Design of an antibody Fv against a ferredoxin

The target was a ferredoxin from Candidatus Woesearchaeota, possibly a single domain of it.

Target sequence: MSDKIVDEKFAKWNGIDRLKIKWNPKIDTDKCIGCGMCVTSCGRDVFRFNYESRKAVVQKPYNCLVGCTSCESWCVAKAISFPDKEYVRDIIKKDGLAAKSVQEVNSNKSKYEVEK

Starting Fv, numbered sequentially along each chain: VH: DVQLQESGPSLVKPSQTLSLTCSVTGDSITSGFWSWIRKFPGNRLEYMGYVASSGRTYYNPSLKSRISITRDTSKNQYYLDLNSVTTEDTATYYCANDGFDYWGQGTLVTVSA VL: DIVLTQSPATLSVTPGNSVSLSCRASQSVYVHLHWYQQKSHESPRLLIKFASILESGIPSRFSGSGSGTDFTLSINSVETEDFGMYFCQQDPYLPETFGGGTKLEIK

Predicted starting complex, target first:
């Protein structure tokens, strides 16, 4: 059911159910020129291409990395928009994610220490 | 839970500006997208546009330069201005959040001489 | 714009019977099709998201199916509280669009 809008490996973000975080690209179909830049360049399989309309489509919106806006920058037609990034900062604050990251870093030196 | 409430005039004359307010309680408009949708006589729904918490907007091209959606985060309100109205703008106007899982009660605006 | 065509325009049903409502998109929306109920003098109420995911608090007699261009809302054993208008809607393709609605009425 949810596997049509998110891959299992992306179904959680910092322990939060990804479906509870409303972060995804939106496409203005009238502006989209069908160049496919977002389809070929997104590393998270968010987009596919409709060959009949020759437009990019959002296939798995919740594969989008929370806070990522890279495809907006690639879209020369300016057809892609996103929510405000302050929304992501609010989640980080409300759920104490920064404190959890401090703990993770401190407990896992061998994993995160800079290489020599 | 989130509650949205539209307010504004119920009667507007042709060529004037239709101005509505959406008051939001139970959530802050500093997150997500905040939308206006209208329902014409005959049950046709039209998505009008949104304002993001940052102030960025999207407007339906059908409304082009006539529409403005703004917000005031200190009042937790967002607004619709529709310029140069005609009788074809007679509709029930709704505010809604970005998932459309919360809607205002709607306000009927009649455009008539 | 993506046009959503709903059929039938009106559907008369006796309570206890089951119905299916159709929504057809002018181009593929994959599973990005949502269903709303609107009763007289009320606001729309989200029923189904992403074609088949039941919204929290919605009775299990409601279900959705479809992908691409053809979508169905099904109501098993219609209850008297189910009469009203039903709309489909697509997102995230801008501008977001709605279907023309199906009126569900008592036979």
């Amino acid at each position: 059911m949810s596997d049509k809008i998110v891959d299992e490996k992306f179904a959680k973000w910092n322990g939060i159910d990804r479906l509870k975080i409303k972060w995804n690209p939106k496409i203005d179909t009238d502006k989209c020129i069908g160049c496919g830049m977002c389809v070929t360049s997104c590393g998270r399989d968010v987009f596919r291409f409709n060959y009949e309309s020759r437009k990019a489509v959002v296939q798995k919106p919740y594969n989008c990395l929370v806070g990522c806006t890279s495809c907006e920058s690639w879209c020369v037609a300016k057809a892609i928009s996103f929510p405000d990034k302050e929304y992501v900062r609010d989640i980080i604050k409300k759920d104490g994610l920064a404190a959890k990251s401090v703990q993770e870093v401190n407990s896992n030196k061998s994993k995160y220490e800079v290489e020599k | 839970d989130v509650q949205l409430q539209e307010s504004g005039p119920s009667l507007v004359k042709p060529s004037q500006t239709l101005s509505l307010t959406c008051s939001v309680t139970g959530d802050s408009i500093t997150s997500g997208f905040w939308s206006w949708i209208r329902k014409f006589p005959g049950n046709r729904l039209e998505y009008m546009g949104y304002v993001a918490s940052s102030g960025r907007t999207y407007y339906n091209p059908s409304l082009k330069s006539r529409i403005s959606i703004t917000r005031d985060t200190s009042k937790n309100q967002y607004y619709l201005d529709l310029n140069s109205v005609t009788t074809e703008d007679t509709a029930t106007y709704y505010c809604a959040n970005d998932g459309f899982d919360y809607w205002g009660q709607g306000t009927l605006v009649t455009v008539s001489a | 714009d993506i046009v959503l065509t709903q059929s039938p325009a009106t559907l008369s049903v006796t309570p206890g019977n089951s119905v299916s409502l159709s929504c057809r998109a002018s181009q593929s929306v994959y599973v990005h099709l949502h269903w709303y109920q609107q009763k007289s003098h009320e606001s729309p109420r989200l029923l189904i998201k992403f074609a088949s995911i039941l919204e929290s608090g919605i009775p299990s007699r409601f279900s959705g199916s479809g992908s691409g261009t053809d979508f169905t809302l099904s109501i098993n054993s219609v209850e008297t509280e189910d009469f009203g208008m039903y709309f489909c809607q697509q997102d995230p393709y801008l501008p977001e669009t709605f279907g023309g609605g199906t009126k569900l009425e008592i036979k």

Nothing here rests on binding measurements; every structure and outcome was computed.

1. The starting design served as the reference. Two light CDR-L3 edits were made, L to H at position 94 and E to W at position 96. Light L94 had lain along target K26, I27 and D28, and light E96 had formed a salt bridge with target K26. The predicted affinity trailed the reference's by a wide margin. No reliable pose emerged. Removing a charge partner of target K26 was a plausible cause, though the edits were not separated.

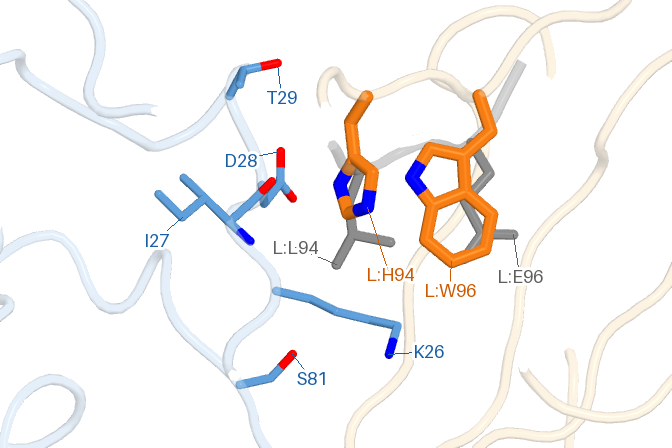
Light L to H at 94 and E to W at 96 by target K26, I27 and D28, with old side chains gray, new ones orange and target residues blue. The close-ups each come from a single predicted structure, whose polar contacts are dashed; a bond that most other predictions lack is treated as absent in the text.

2. Heavy Y to Q at position 50 changed a CDR-H2 residue with no consistent target contact. Predicted affinity declined sharply. The complex could not be modelled with confidence. The contacts did not explain this; the ring may have supported neighbouring loops.

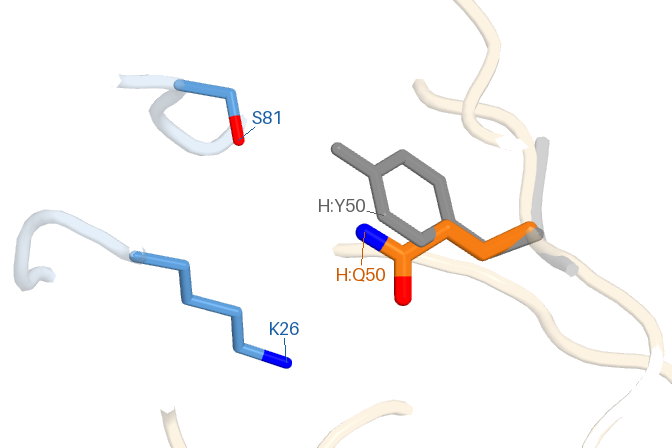
Heavy Y to Q at 50 near target K26 and S81.

3. This design combined heavy R to M at position 56, light F to W at position 50 and light L to W at position 94. Heavy R56 had grazed target E72, light F50 had rested against target I5 and Y62, and light L94 had followed target K26 to D28. Following these edits, the complex showed greatly impaired predicted binding. Its pose was uncertain. Tryptophan may have been too bulky at light 94, but no edit was isolated.

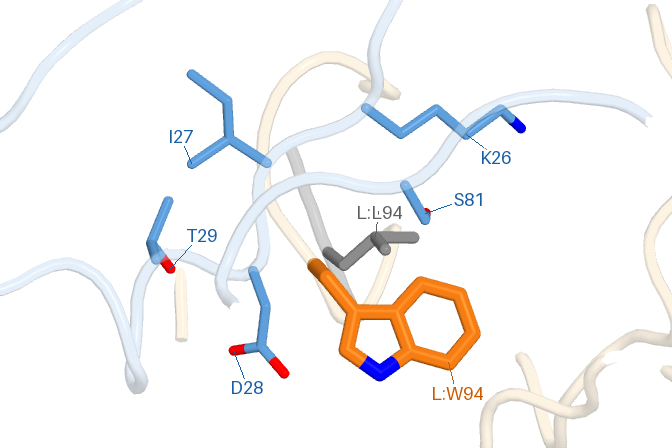
Light L to W at 94, laid onto the reference pose by target K26, I27 and D28.

4. The edits were light S to Q at position 28 and light P to E at position 92. Light S28 had brushed target N50, while light P92 had contacted target K26 and V58 and made a backbone hydrogen bond with target I27. Predicted affinity was severely compromised. No dependable pose was found. A carboxylate at light 92 may have been ill suited to the nearby target valines.

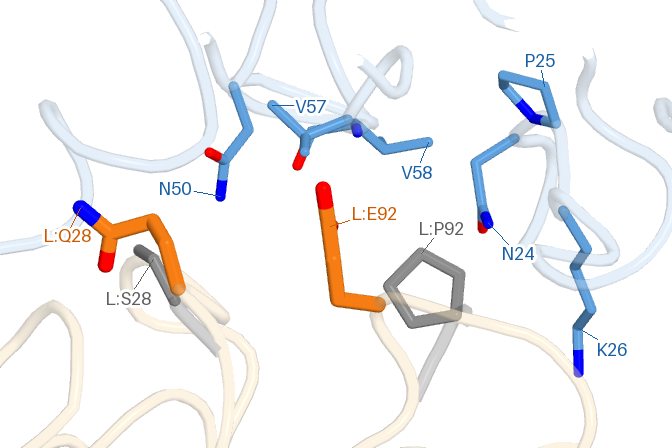
Light P to E at 92 and S to Q at 28, laid onto the reference pose by target K26, N50, V57 and V58.

5. Heavy F to W at position 33 and G to S at position 99 accompanied light P to T at position 92. Heavy F33 had leaned on target P83, heavy G99 had skimmed target K22, and light P92 had met target K26, I27 and V58. The interface was predicted to bind far worse. The model settled on no clear arrangement. Crowding at heavy 33 or added polarity at light 92 could each have contributed.

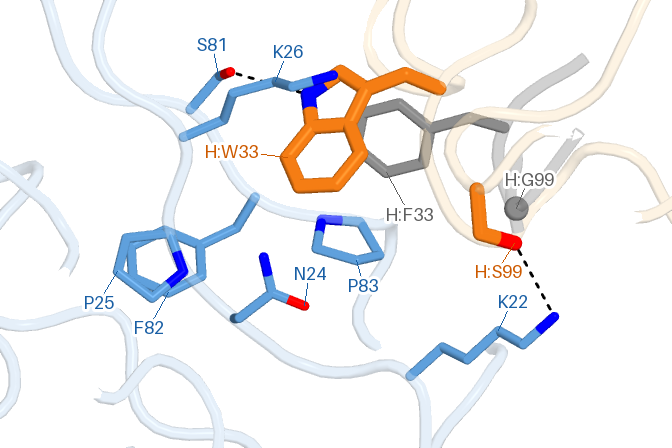
Heavy F to W at 33 and G to S at 99 near target K22, K26 and P83.

6. The edits were heavy R to Q at position 56, light D to F at position 91 and light L to H at position 94. Heavy R56 had been marginally against target E72, light D91 had paired with target K26, and light L94 had lined target K26 to D28. The predicted affinity trailed that of the reference. The pose shifted: heavy Q56 grazed target S81, light F91 found no lasting partner, and light H94 retained only target D28. Heavy D98 gained a salt bridge to target K26, apparently too little to offset the losses. Since a pose survived with light H94, suspicion in design 1 fell more on the edit at light 96.

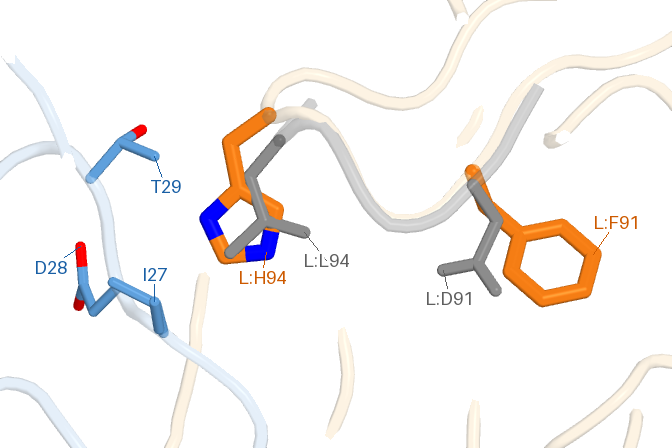
Light L to H at 94 and D to F at 91 by target I27, D28 and T29, with the old binder laid onto the new pose.

7. Heavy S to T at position 53 was paired with light F to R at position 50. Heavy S53 had only brushed target D84, and light F50 had covered target I5 and Y62. Predicted affinity declined steeply. No trustworthy pose remained. Arginine was probably a poor match for that hydrophobic patch, although the threonine could also have been responsible.

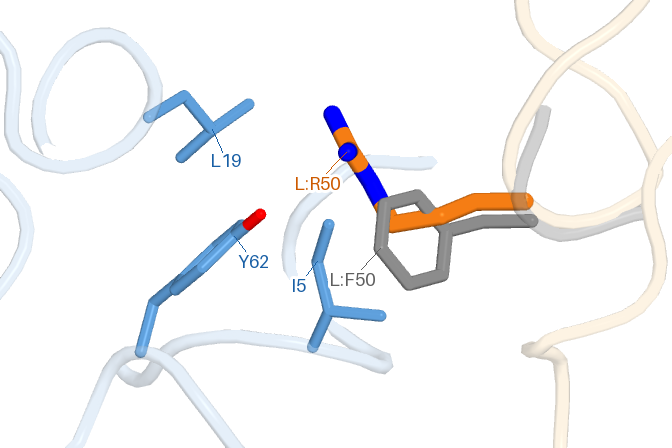
Light F to R at 50, laid onto the reference pose by target I5, L19 and Y62.

8. Heavy F to L at position 33 replaced the CDR-H1 ring that sat against target P83. Following this edit, the complex showed heavily impaired predicted binding. The binder could not be placed reliably. Aromatic faces stack well on proline, and leucine presumably could not supply that flat surface. With design 5, this suggested that phenylalanine's size also mattered.

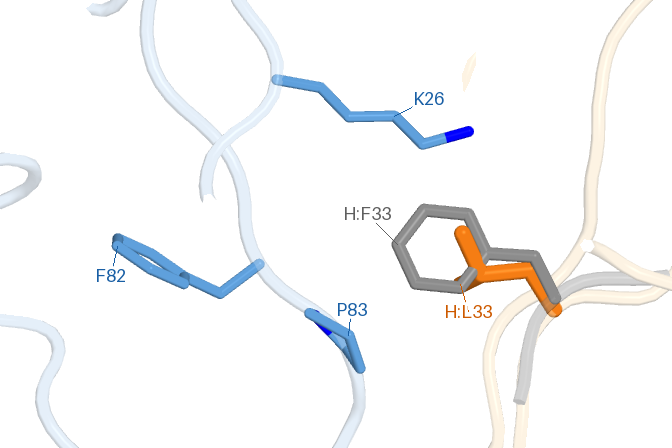
Heavy F to L at 33, laid onto the reference pose by target K26, F82 and P83.

9. The edits were heavy S to V at position 31 and light S to K at position 52. Heavy S31 had had no regular partner, and light S52 had grazed target M1. Predicted affinity was compromised. Heavy V31 reached target Y87, while light K52 held no stable contact. The hydrogen bond to target D84 passed from heavy S54 to heavy S53, and heavy Y58 met target D28. These mostly added contacts did not account for the decline.

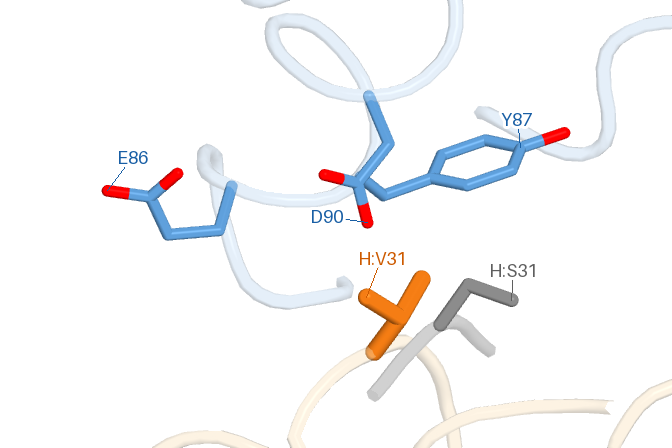
Heavy S to V at 31 near target E86, Y87 and D90.

10. Three light edits were made: I to M at position 53, Y to R at position 93 and L to K at position 94. Light I53 had touched target M1, and light L94 target K26 to D28. Light Y93 had rested on target T29 and V57 and hydrogen-bonded to the target V58 backbone. The interface was predicted to bind much worse. No credible pose resulted. Placing positive charges in CDR-L3, near target K26 and in place of nonpolar packing, was a likely cause.

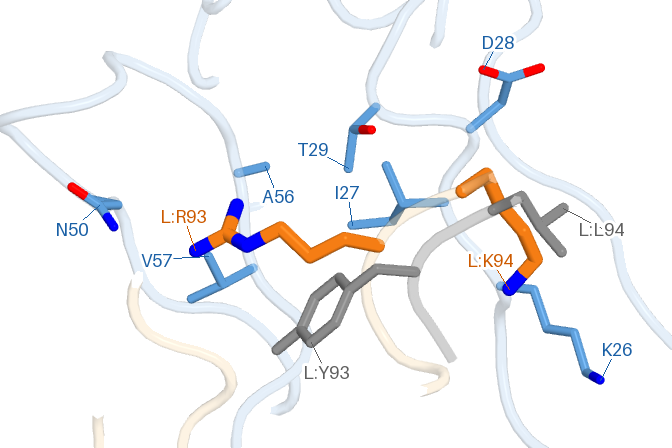
Light L to K at 94 and Y to R at 93, laid onto the reference pose by target K26, T29 and V57.

11. Heavy S to L at position 54 changed a CDR-H2 residue with a backbone hydrogen bond to target D84. The predicted affinity exceeded that of the reference, and this design replaced it. Heavy L54 itself only skimmed target E72, but the pose shifted. Heavy T30 now lay against target D84 with a backbone-to-backbone hydrogen bond, and heavy F33 reached target S81. Light D1 left the like-charged target D30, while light D91 lost its salt bridge to target K26 and light H32 its bond to target V58. The gain seemed to come from reseating the binder more than from leucine's own contact.

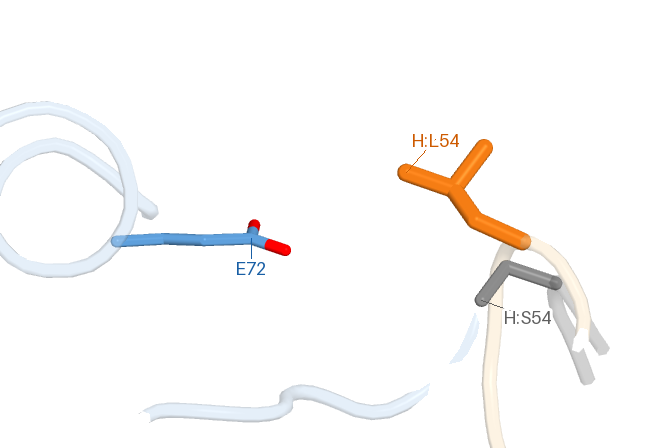
Heavy S to L at 54 near target E72, with the old binder laid onto the new pose.

12. The edits were light P to L at position 92 and light L to V at position 94. In the shifted pose, light P92 had only grazed target V57 and V58, and light L94 had made a backbone hydrogen bond to target T29. Predicted affinity improved, and both edits entered the reference. Light L92 nestled against target V57 and Q59, and light V94 against target T29. Light H32 lost contact with target P61, and light Y93 its hydrogen bond to target N50. Better-fitting aliphatic side chains probably outweighed those losses, though neither edit could be credited alone.

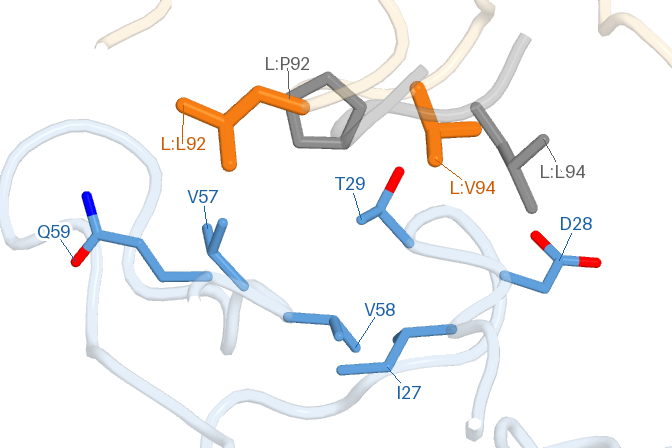
Light P to L at 92 and L to V at 94 by target T29, V57 and Q59.

13. Heavy S to T at position 53 was combined with light I to V at position 53. Heavy S53 had by now hydrogen-bonded to the target F82 backbone and lain against target P83 and D84. Light I53 had brushed target I5 and L19. Predicted affinity was badly compromised. Heavy T53 kept the backbone-to-backbone bond, but its other hydrogen bond moved from target F82 to D84, and light V53 had no persistent contact. Such small changes hardly explained the size of the loss. Since design 7 shared the threonine, its extra methyl may have fitted poorly.

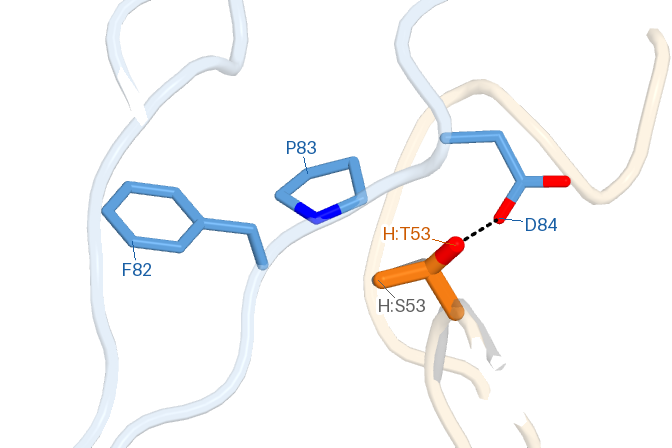
Heavy S to T at 53 by target F82, P83 and D84.

14. The edits were heavy L to K at position 54 and light H to Q at position 32. Heavy L54 had skimmed target E72, and light H32 had rested on target Q59 while hydrogen-bonding to its backbone. The interface was predicted to bind about as before, and the reference was kept. Heavy K54 formed a salt bridge with target E72, and light Q32 preserved the hydrogen bond without the packing. Light Y30 gained a bond to the target K4 backbone, while light V94 lost target T29. Gains and losses may have cancelled, and exposed salt bridges often add little.

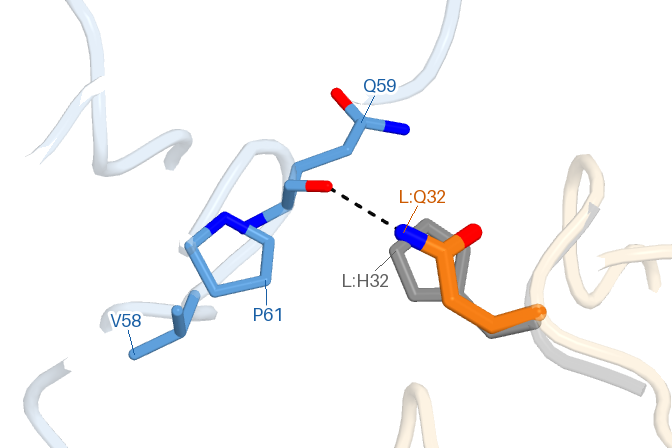
Light H to Q at 32 by target V58, Q59 and P61.

15. Heavy S to R at position 28 accompanied light Y to W at position 30 and light F to W at position 50. Heavy S28 had lacked a steady partner, light Y30 had contacted target K4 and Q59, and light F50 target I5 and Y62. The predicted affinity exceeded that of the reference, and all three edits were carried forward. Heavy R28 formed a salt bridge with target D90. Light W30 hydrogen-bonded to target D3 and spread over target D3, Q59 and K60, while light W50 added target P61 to the old ring's contacts. Light V31 moved from target K4 to D3. Broader aromatic coverage and the charge pair could each have helped. Light W50 thus seemed an unlikely culprit in design 3.

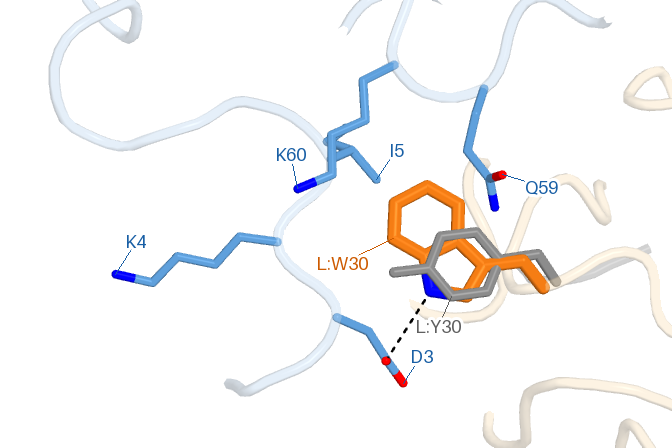
Light Y to W at 30 by target D3, K4, Q59 and K60.

16. The edits were heavy I to V at position 29, heavy D to N at position 98 and light H to Q at position 32. Heavy I29 had made no sustained contact. Heavy D98, in CDR-H3, had a salt bridge with target K26 and a backbone hydrogen bond to target K22, and light H32 had bonded to the target Q59 backbone. Predicted affinity declined drastically. The pose became unreliable. Light Q32 had appeared tolerable in design 14, so neutralizing heavy D98 was the likelier cause.

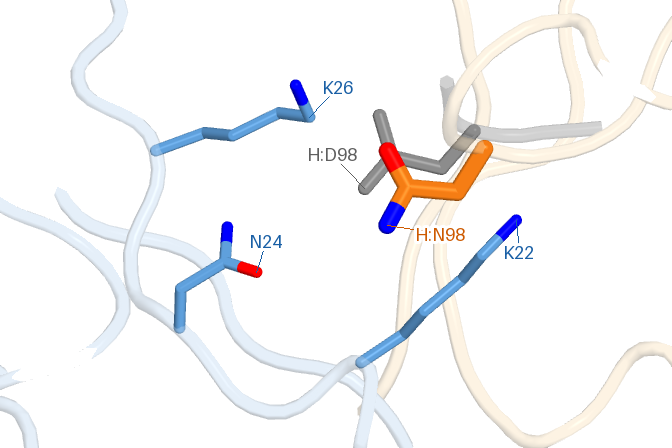
Heavy D to N at 98, laid onto the reference pose by target K22, N24 and K26.

17. Heavy I to V at position 29 was made alone, at a CDR-H1 site with no regular target contact. Following this edit, the complex showed essentially unchanged predicted binding, and the reference stood. Heavy V29 likewise engaged nothing consistently. This strengthened the inference that design 16 had suffered from losing the charge at heavy 98.

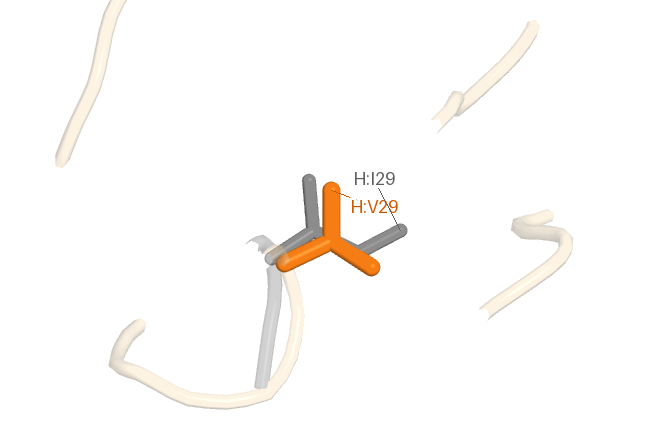
Heavy I to V at 29, with no target residue close enough to draw.

Design 15 was the best overall, with a confidently modelled interface and far better predicted binding than the start. It carried heavy R28 and L54 and light W30, W50, L92 and V94.

Final sequence: VH: DVQLQESGPSLVKPSQTLSLTCSVTGDRITSGFWSWIRKFPGNRLEYMGYVASLGRTYYNPSLKSRISITRDTSKNQYYLDLNSVTTEDTATYYCANDGFDYWGQGTLVTVSA VL: DIVLTQSPATLSVTPGNSVSLSCRASQSVWVHLHWYQQKSHESPRLLIKWASILESGIPSRFSGSGSGTDFTLSINSVETEDFGMYFCQQDLYVPETFGGGTKLEIK

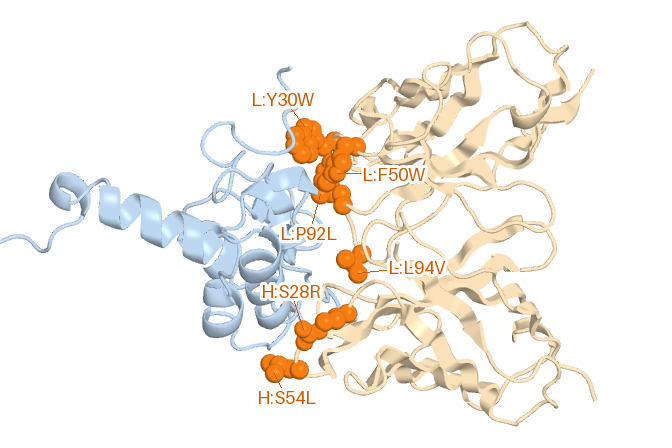
The final complex, with the target pale blue, the binder pale orange and side chains differing from the start as orange spheres.

The predictions favored acidic residues at heavy 98 and light 96 around target K26, with heavy D101 pairing with target K22. Along target S81 to D84, they favored phenylalanine at heavy 33, a small serine at heavy 53 and backbone bonding from heavy T30. Heavy Y50 lay against target K26, and leucine at heavy 54 apparently helped seat the binder. Arginines at heavy 28, 56 and 71 met target D90, E72 and D84, respectively.

On the light chain, the predictions favored large aromatics at 30 and 50 over target D3, I5 and Q59 to Y62, and a hydrogen-bonding residue at 32 for the target Q59 backbone. Aliphatic residues at light 92 and 94, flanking Y93, suited target V57 and T29.

The clearest changes to avoid were leucine at heavy 33 and glutamine at heavy 50, each tested alone. Combined edits also argued against removing the acids at heavy 98 or light 96, threonine at heavy 53, arginine at light 50, charges at light 92 to 94 and bulky rings at light 94. An added contact or salt bridge did not by itself ensure better predicted binding.